# Recognizing a charged helical face of the exodeoxyribonuclease 7 small subunit

A helix that mixes acidic, basic and nonpolar side chains poses a double problem: a partner must cover the hydrocarbon while compensating each charge it takes out of water. Here the surface belongs to the exodeoxyribonuclease 7 small subunit from Advenella, and the partner is an antibody Fv.

Target sequence: MTENAKTDTVALPDQFEAALGELESIVTQMEDNSMSLEASIAAYERGVRLARVCQDKLDTAEQQISVLRNNMLVPLGETGSSES

Starting Fv: VH: QVQLVESGGGVVRPGRSLRLSCAASGFTFSNYGFNWVRQAPGKGLEWVAYINSDGSKKYYRDSVKGRFTISRDDSKNTLYLQMNSLRTEDTAVYYCARDAGGLPFLDFGNYEIKVWGLGTTVTVSS VL: DIVMTQSPLSLSVTPGEPASISCRSSQSLLEIDFFTDVDWYLQKPGHSPQLLIYLDSVRSSGVPDRFSGSGSGTEYTLKISRVEAEDVGVYYCMQNSPYSRTFGQGTKLEIK

Predicted complex (target, then binder):
Amino acid sequence: MTENAKTDTVALPDQFEAALGELESIVTQMEDNSMSLEASIAAYERGVRLARVCQDKLDTAEQQISVLRNNMLVPLGETGSSES
Amino acid sequence: QVQLVESGGGVVRPGRSLRLSCAASGFTFSNYGFNWVRQAPGKGLEWVAYINSDGSKKYYRDSVKGRFTISRDDSKNTLYLQMNSLRTEDTAVYYCARDAGGLPFLDFGNYEIKVWGLGTTVTVSS
Amino acid sequence: DIVMTQSPLSLSVTPGEPASISCRSSQSLLEIDFFTDVDWYLQKPGHSPQLLIYLDSVRSSGVPDRFSGSGSGTEYTLKISRVEAEDVGVYYCMQNSPYSRTFGQGTKLEIK
Repeated sequence: MTENAKTDTVALPDQFEAALGELESIVTQMEDNSMSLEASIAAYERGVRLARVCQDKLDTAEQQISVLRNNMLVPLGETGSSES
Repeated sequence: QVQLVESGGGVVRPGRSLRLSCAASGFTFSNYGFNWVRQAPGKGLEWVAYINSDGSKKYYRDSVKGRFTISRDDSKNTLYLQMNSLRTEDTAVYYCARDAGGLPFLDFGNYEIKVWGLGTTVTVSS
Repeated sequence: DIVMTQSPLSLSVTPGEPASISCRSSQSLLEIDFFTDVDWYLQKPGHSPQLLIYLDSVRSSGVPDRFSGSGSGTEYTLKISRVEAEDVGVYYCMQNSPYSRTFGQGTKLEIK
């Protein structure tokens, strides 16, 4: 039996919606409580990686929304309020 | 605007101490882990130290263990690197770097390094 | 201690042509910790590093799809399908684990 903790991986999705969908599926599978220890460990490992992908994409979306809001408000006479 | 600004670099002799600071703004400081990464003149990147979001985990490269201490003050949004017993091989630009963070239950110390400061220069010479 | 060895150390590419940079670990990352992976960074001249790829193969947000990462075990690769002028700089792989991080020595990419 191999002692490494890293499972062989299927490539992680590069898009938020795909990553979130797969994460939700993994959570549902783990809630079923019928998984072997080995399968549960693998599901946990992949779920952690999927959560990291989701967080990265959310951070970028928050930055993009902030830039868009500032651009839309500045042409309408908004003061330079991008200091937040 | 997410921003990291390092300070505290300078020229010192071997055996002396310096404390680097990294002032953070534009995000919730307590949600993130931080790294110090250094780059000697004309050389590649070298990881120095890490501290996780709640400060419960701190890790160091072997060559600085016992000499350097990473710390954070969340009330001041500031990361620190205390560097004692400095050696000429510690000469480098030191970058403050924030990880991807944001999910405390996943903070195992392995988030990717995502946001970097501009660096502060430390020169150790006799 | 995990050593990450990059090759080539220098690369000169005609614009529009592909480029490939490899990074080899001194031991299999599959045998260390399930949290251990390879990330890729670009440091453009005069700038701080920027994240390109994390978790072996996931593009950081804002990174063009001409960049791709792959690999497993001891061998990891960054590919650029069509090199552009803004891709000039030094590329670093990094072994990323909960306890430590190790950069490769860097690969300088230039335009021919």

All structures and binding outcomes here are predictions, with no experimental measurement behind them.

Numbering is sequential along each chain. Antibody residues are marked VH or VL, and unmarked residues are the target's. In the starting model, CDR-H3 lies across Val48 to Asp56, CDR-L1 covers Tyr44 and Glu45, and CDR-L2 reaches from the helix to the loop bearing Leu12 and Asp14. Each candidate is built on and compared with the baseline, the best design so far.

## VL Leu55Ile + VL Arg59Tyr

The VL Leu55Ile + VL Arg59Tyr variant loses predicted affinity. In CDR-L2, isoleucine preserves leucine's contacts with Leu12, Arg49 and Arg52. Tyrosine, however, gives up arginine's salt bridge to Asp14 and its backbone hydrogen bond with Lys57. That loss is the likelier cause, although neither change is tested alone. The baseline stands.

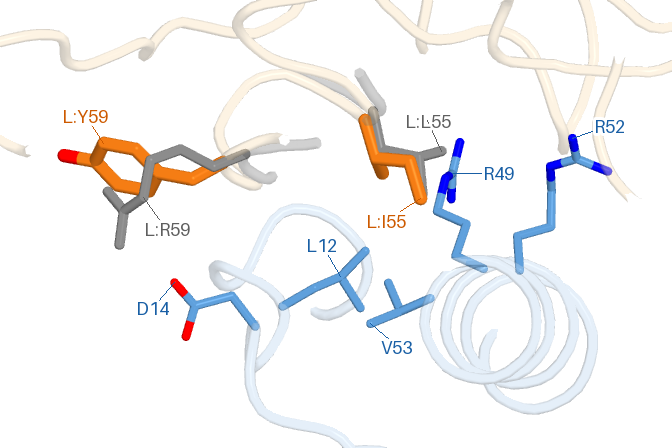
VL Leu55Ile + VL Arg59Tyr near Leu12, Asp14, Arg49 and Arg52, with old side chains gray, new ones orange and target residues blue. The close-ups each come from a single predicted structure, whose polar contacts are dashed; only those that persist from model to model count as bonds in the text.

## VH Leu103Pro + VL Asp56Glu

The VH Leu103Pro + VL Asp56Glu change is predicted to help. Proline in CDR-H3 stays against Gln55 but releases Ala51. The longer acid in CDR-L2 switches its salt bridge from Lys6 to Arg49, and neighboring VL Ser57 gains a hydrogen bond to the Leu12 backbone. These gains may outweigh the hydrogen bonds lost from VL Phe34 and VL Ser61. Both changes enter the baseline.

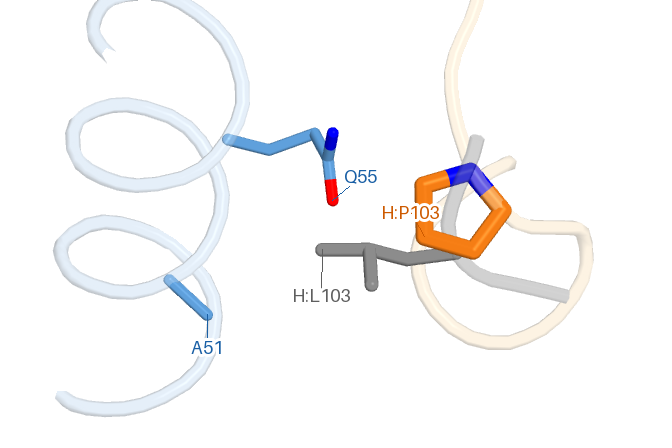
VH Leu103Pro beside Ala51 and Gln55.

## VL Val58Trp + VL Arg59Phe

Binding after VL Val58Trp + VL Arg59Phe is predicted to be much weaker. No reliable arrangement of the complex emerges, so only the old contacts offer clues. Tryptophan may overfill valine's place against Leu12 and Val53, and phenylalanine has no charge to pair with Asp14. Neither is kept.

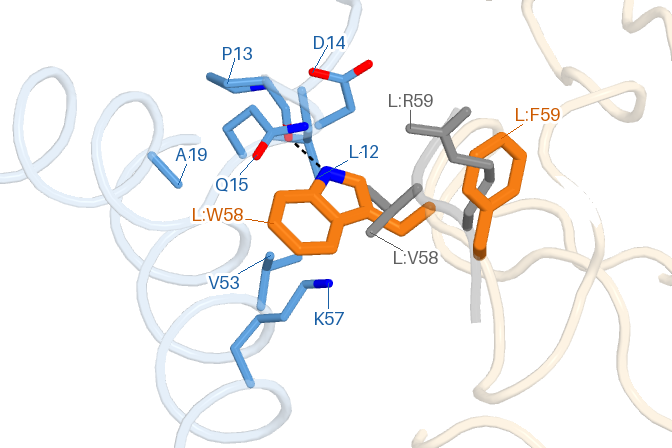
VL Val58Trp + VL Arg59Phe near Leu12, Asp14, Val53 and Lys57.

## VL Leu55Trp + VL Glu56Gln

The VL Leu55Trp + VL Glu56Gln variant suffers a large loss of computed affinity, and its placement on the target is uncertain. An indole may be too bulky for leucine's site among Leu12, Arg49 and Arg52, while a neutral amide cannot sustain the salt bridge to Arg49. The baseline is unchanged.

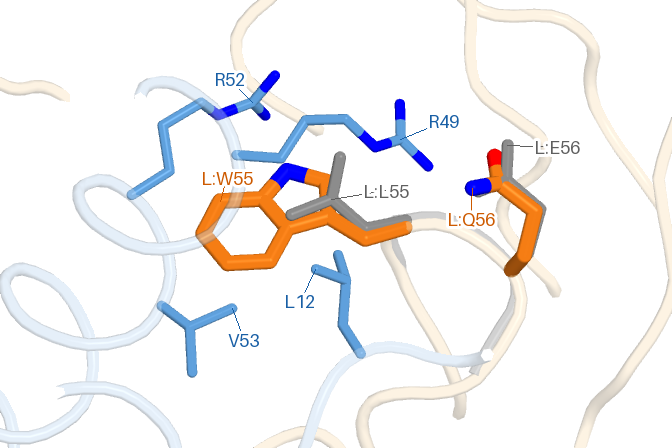
VL Leu55Trp + VL Glu56Gln superimposed on the baseline complex, with Leu12, Arg49, Arg52 and Val53.

## VL Leu30Trp + VL Leu55Tyr + VL Glu56Asp

The VL Leu30Trp + VL Leu55Tyr + VL Glu56Asp change seems to hurt modelled binding. Tryptophan in CDR-L1 adds contact with Thr7, and aspartate turns from Arg49 back to Lys6. Tyrosine reaches Val53 and hydrogen-bonds to Arg52, but Arg52 loses its salt bridges to VH Glu112 and VL Asp37. A neutral hydrogen bond is plausibly poor payment for those ion pairs. The candidate is dropped.

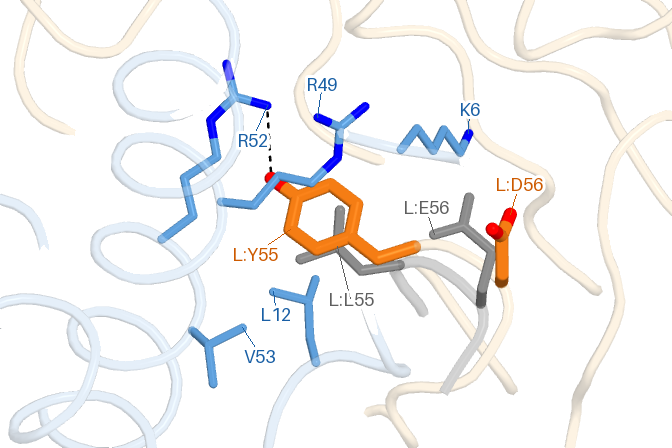
VL Leu55Tyr + VL Glu56Asp among Lys6, Leu12, Arg49, Arg52 and Val53.

## VH Tyr111Gln + VL Val58Glu

Predicted binding after VH Tyr111Gln + VL Val58Glu is weaker. Glutamine in CDR-H3 only grazes Arg52, where tyrosine rests against it. Glutamate still meets Leu12 and Val53 but brings its charge near Asp14. The Fv shifts, and VL Ser57 loses its bond to Leu12. Repulsion at a nonpolar site is a reasonable explanation, and the baseline holds.

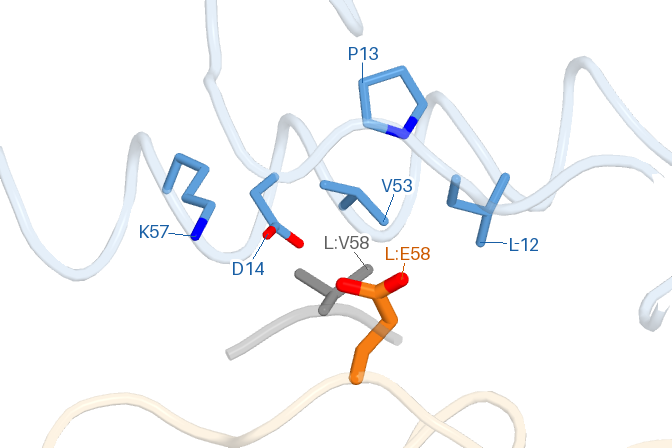
VL Val58Glu near Leu12, Asp14 and Val53.

## VH Leu106Trp + VH Lys114His + VL Ser57Met

The VH Leu106Trp + VH Lys114His + VL Ser57Met variant falls sharply in predicted affinity. With the Fv displaced, tryptophan in CDR-H3 trades Val48 and Arg52 for Gln55, and histidine forfeits lysine's salt bridge to target Asp56. Methionine touches Ala11 and Leu12 but lacks serine's hydrogen bond. Any of these could contribute, and none is retained.

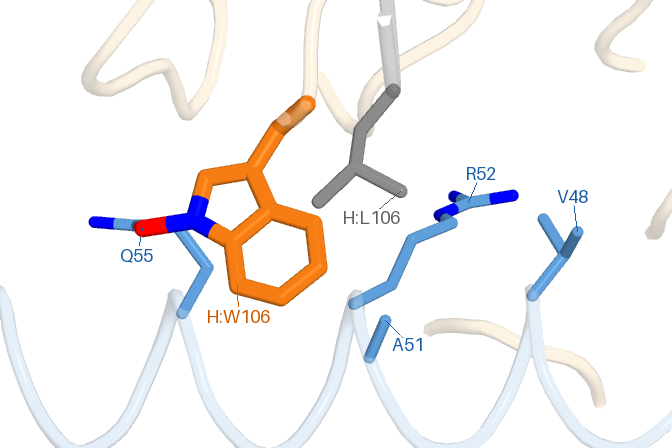
VH Leu106Trp with Val48, Ala51, Arg52 and Gln55.

## VH Tyr111Gln + VL Val38Leu

The VH Tyr111Gln + VL Val38Leu change seems to do little to predicted binding. Glutamine here replaces ring packing with a hydrogen bond to Arg52, while VL position 38 in CDR-L1 makes no lasting target contact in either form. The baseline stays, but this tolerance of glutamine suggests that VL Val58Glu causes the earlier loss.

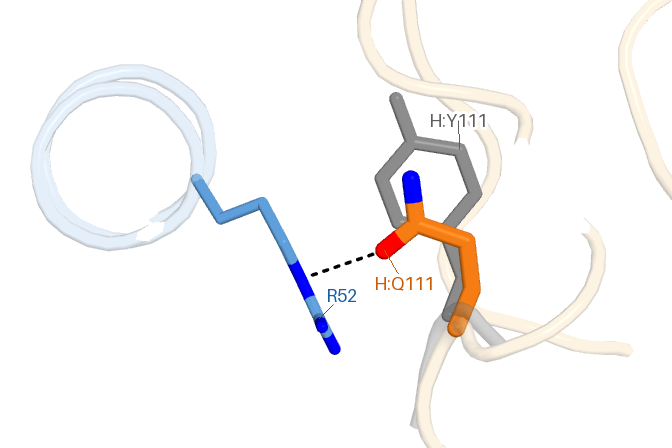
VH Tyr111Gln beside Arg52.

## VH Gly26Thr + VH Asp99Asn + VH Gly101Leu

Computed binding after VH Gly26Thr + VH Asp99Asn + VH Gly101Leu is stronger. Leucine in CDR-H3 lies against Gln55 and Asp59, which glycine does not reach. The Fv resettles: VH Tyr32 hydrogen-bonds to Asp59, and VH Pro103 adds Ala51 and Arg52. Threonine in CDR-H1 merely brushes Gln63, and asparagine has no steady target partner. Leucine is the most visible contributor, though removing a charge may also matter. All three join the baseline.

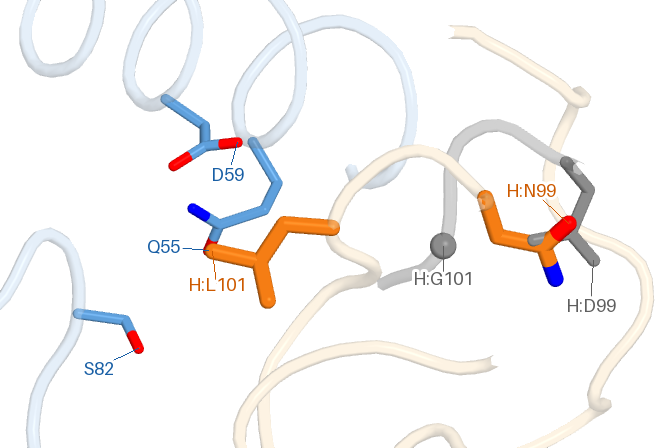
VH Gly101Leu + VH Asp99Asn with Gln55, Asp59 and Ser82.

## VH Tyr111Glu + VL Glu56Asp

The VH Tyr111Glu + VL Glu56Asp variant roughly keeps its predicted affinity. Despite its complementary charge, the new glutamate scarcely reaches Arg52. The shortened VL acid lets go of Arg49, and VL Asp37 moves from Arg52 to Arg49, perhaps compensating. Neither change is adopted.

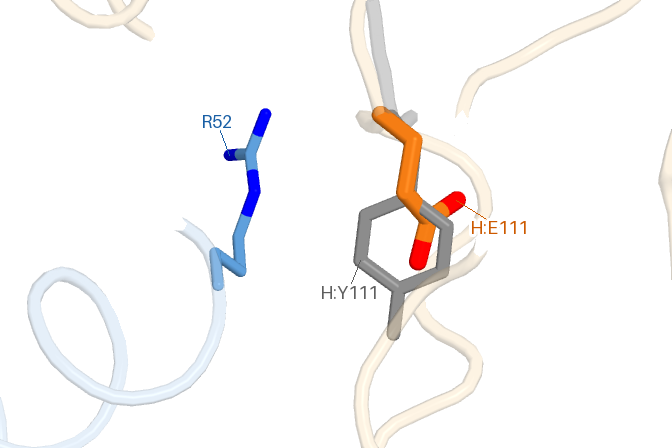
VH Tyr111Glu beside Arg52.

## VH Phe27Tyr + VL Leu55Glu

The VH Phe27Tyr + VL Leu55Glu change is predicted to hurt badly, and yields no dependable structure. In the baseline, VH Phe27 only skims Gln63, whereas VL Leu55 nestles among Leu12, Arg49 and Arg52. Burying a carboxylate there is probably costly even beside arginines, whose stems are hydrocarbon. Both changes are discarded.

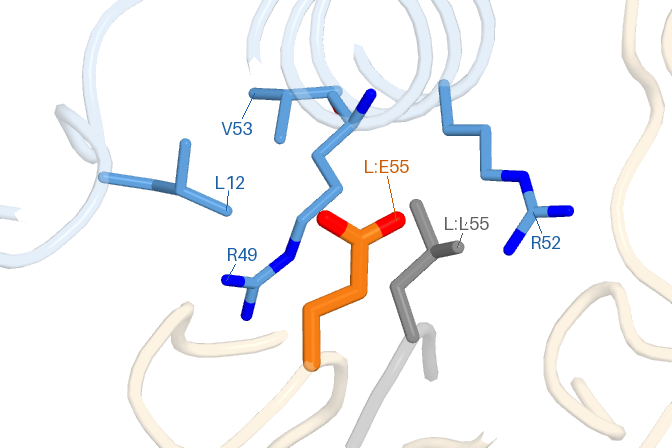
VL Leu55Glu with Leu12, Arg49, Arg52 and Val53.

## VH Tyr111Thr + VL Phe35Val

Binding after VH Tyr111Thr + VL Phe35Val is expected to be stronger. Threonine gives up the ring's packing against Arg52, and valine replaces a CDR-L1 ring only loosely engaged with Val48 and Arg52. Next door, VL Phe34 regains contact with Tyr44. Smaller side chains may let the loops settle, but the direct contacts do not explain the gain. Both changes pass into the baseline.

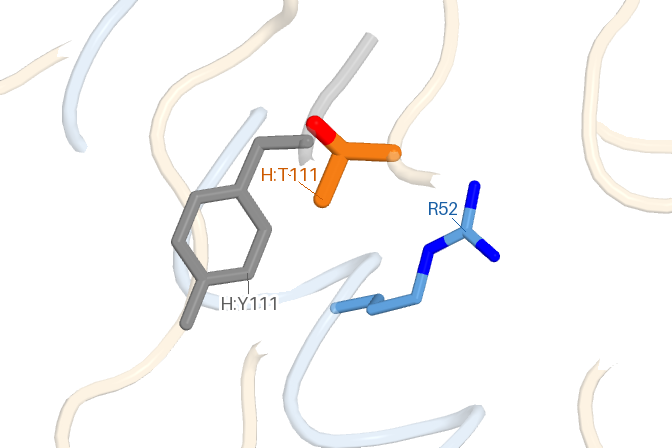
VH Tyr111Thr beside Arg52.

## VH Thr111Pro + VL Tyr54Glu + VL Arg59Lys

The VH Thr111Pro + VL Tyr54Glu + VL Arg59Lys variant loses modelled affinity. Proline, like threonine, hardly engages Arg52. Lysine keeps the Asp14 salt bridge but loses the backbone bond with Lys57. The clearest liability appears to be the framework glutamate, which replaces tyrosine's packing and hydrogen bond to target Asp56 with a like charge. The baseline remains.

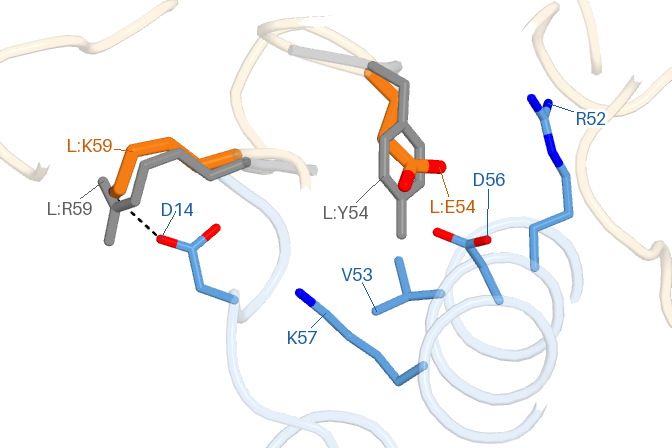
VL Arg59Lys + VL Tyr54Glu near target Asp14, Asp56 and Lys57.

## VH Thr26Gly + VH Thr111Phe + VL Phe34Leu

The VH Thr26Gly + VH Thr111Phe + VL Phe34Leu change seems to hurt predicted binding severely. Glycine removes a faint contact with Gln63, and phenylalanine restores ring packing on Arg52. Leucine keeps Tyr44 and reaches Ile41 but leaves Glu45 and Val48. Poorer coverage of this patch may be responsible, as may renewed bulk at VH position 111. None is carried forward.

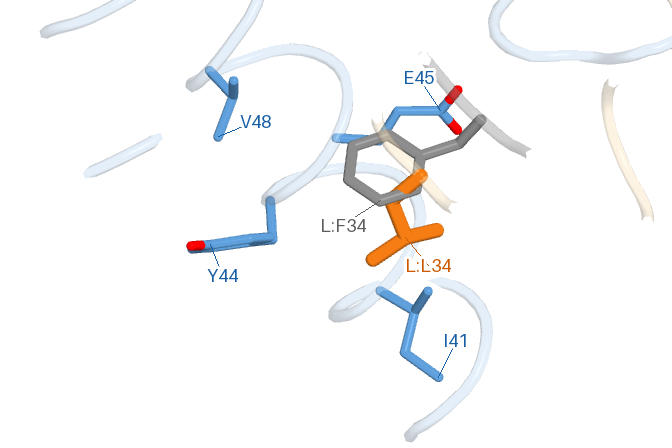
VL Phe34Leu with Ile41, Tyr44, Glu45 and Val48.

## VH Leu101Lys + VH Glu112Ser

Predicted binding after VH Leu101Lys + VH Glu112Ser is about the same. Lysine covers Gln55 and Asp59 as leucine does. Serine in CDR-H3 surrenders the Arg52 salt bridge but also removes a negative charge near target Asp56, so the effects may cancel. The baseline is retained.

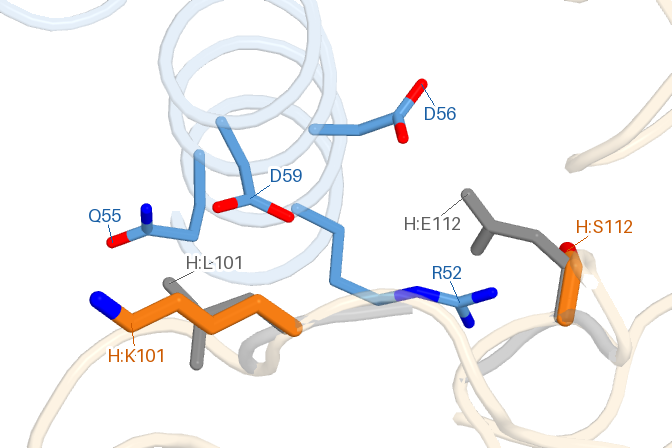
VH Leu101Lys + VH Glu112Ser with target Arg52, Gln55, Asp56 and Asp59.

## The resulting Fv

The best design carries VH Gly26Thr + Asp99Asn + Gly101Leu + Leu103Pro + Tyr111Thr and VL Phe35Val + Asp56Glu. It is predicted to bind far better than the starting Fv, and its interface is modelled with confidence.

Final sequence: VH: QVQLVESGGGVVRPGRSLRLSCAASTFTFSNYGFNWVRQAPGKGLEWVAYINSDGSKKYYRDSVKGRFTISRDDSKNTLYLQMNSLRTEDTAVYYCARNALGPPFLDFGNTEIKVWGLGTTVTVSS VL: DIVMTQSPLSLSVTPGEPASISCRSSQSLLEIDFVTDVDWYLQKPGHSPQLLIYLESVRSSGVPDRFSGSGSGTEYTLKISRVEAEDVGVYYCMQNSPYSRTFGQGTKLEIK

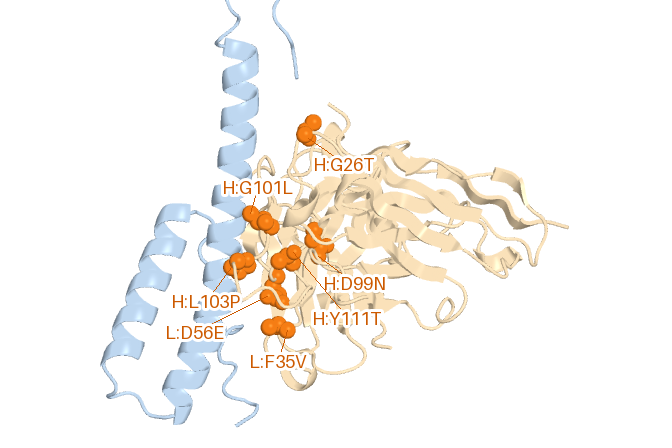
The final complex, with the target pale blue, the Fv pale orange and side chains that differ from the start as orange spheres.

## What this target asks of a binder

Because the changes come in groups, preferences at single positions are inferences. The predictions favor a CDR-L2 with compact nonpolar side chains, VL Leu55 and VL Val58, against Leu12 and the adjacent helix. Around them they favor matched polar partners: VL Glu56 for Arg49, VL Asp37 for Arg52, VL Arg59 for Asp14, and VL Tyr54 and VH Lys114 for target Asp56.

Along the helix, the models favor an aromatic VL Phe34 over Tyr44, Glu45 and Val48, a compact VH Pro103 over Ala51, and a side chain with a substantial aliphatic portion at VH position 101 against Gln55 and Asp59. VH position 111 needs no ring, and the VH Glu112 salt bridge appears dispensable.

The predictions argue against large rings or acids at VL positions 55 and 58, aromatics in place of VL Arg59, and new negative charge beside target Asp14 or Asp56.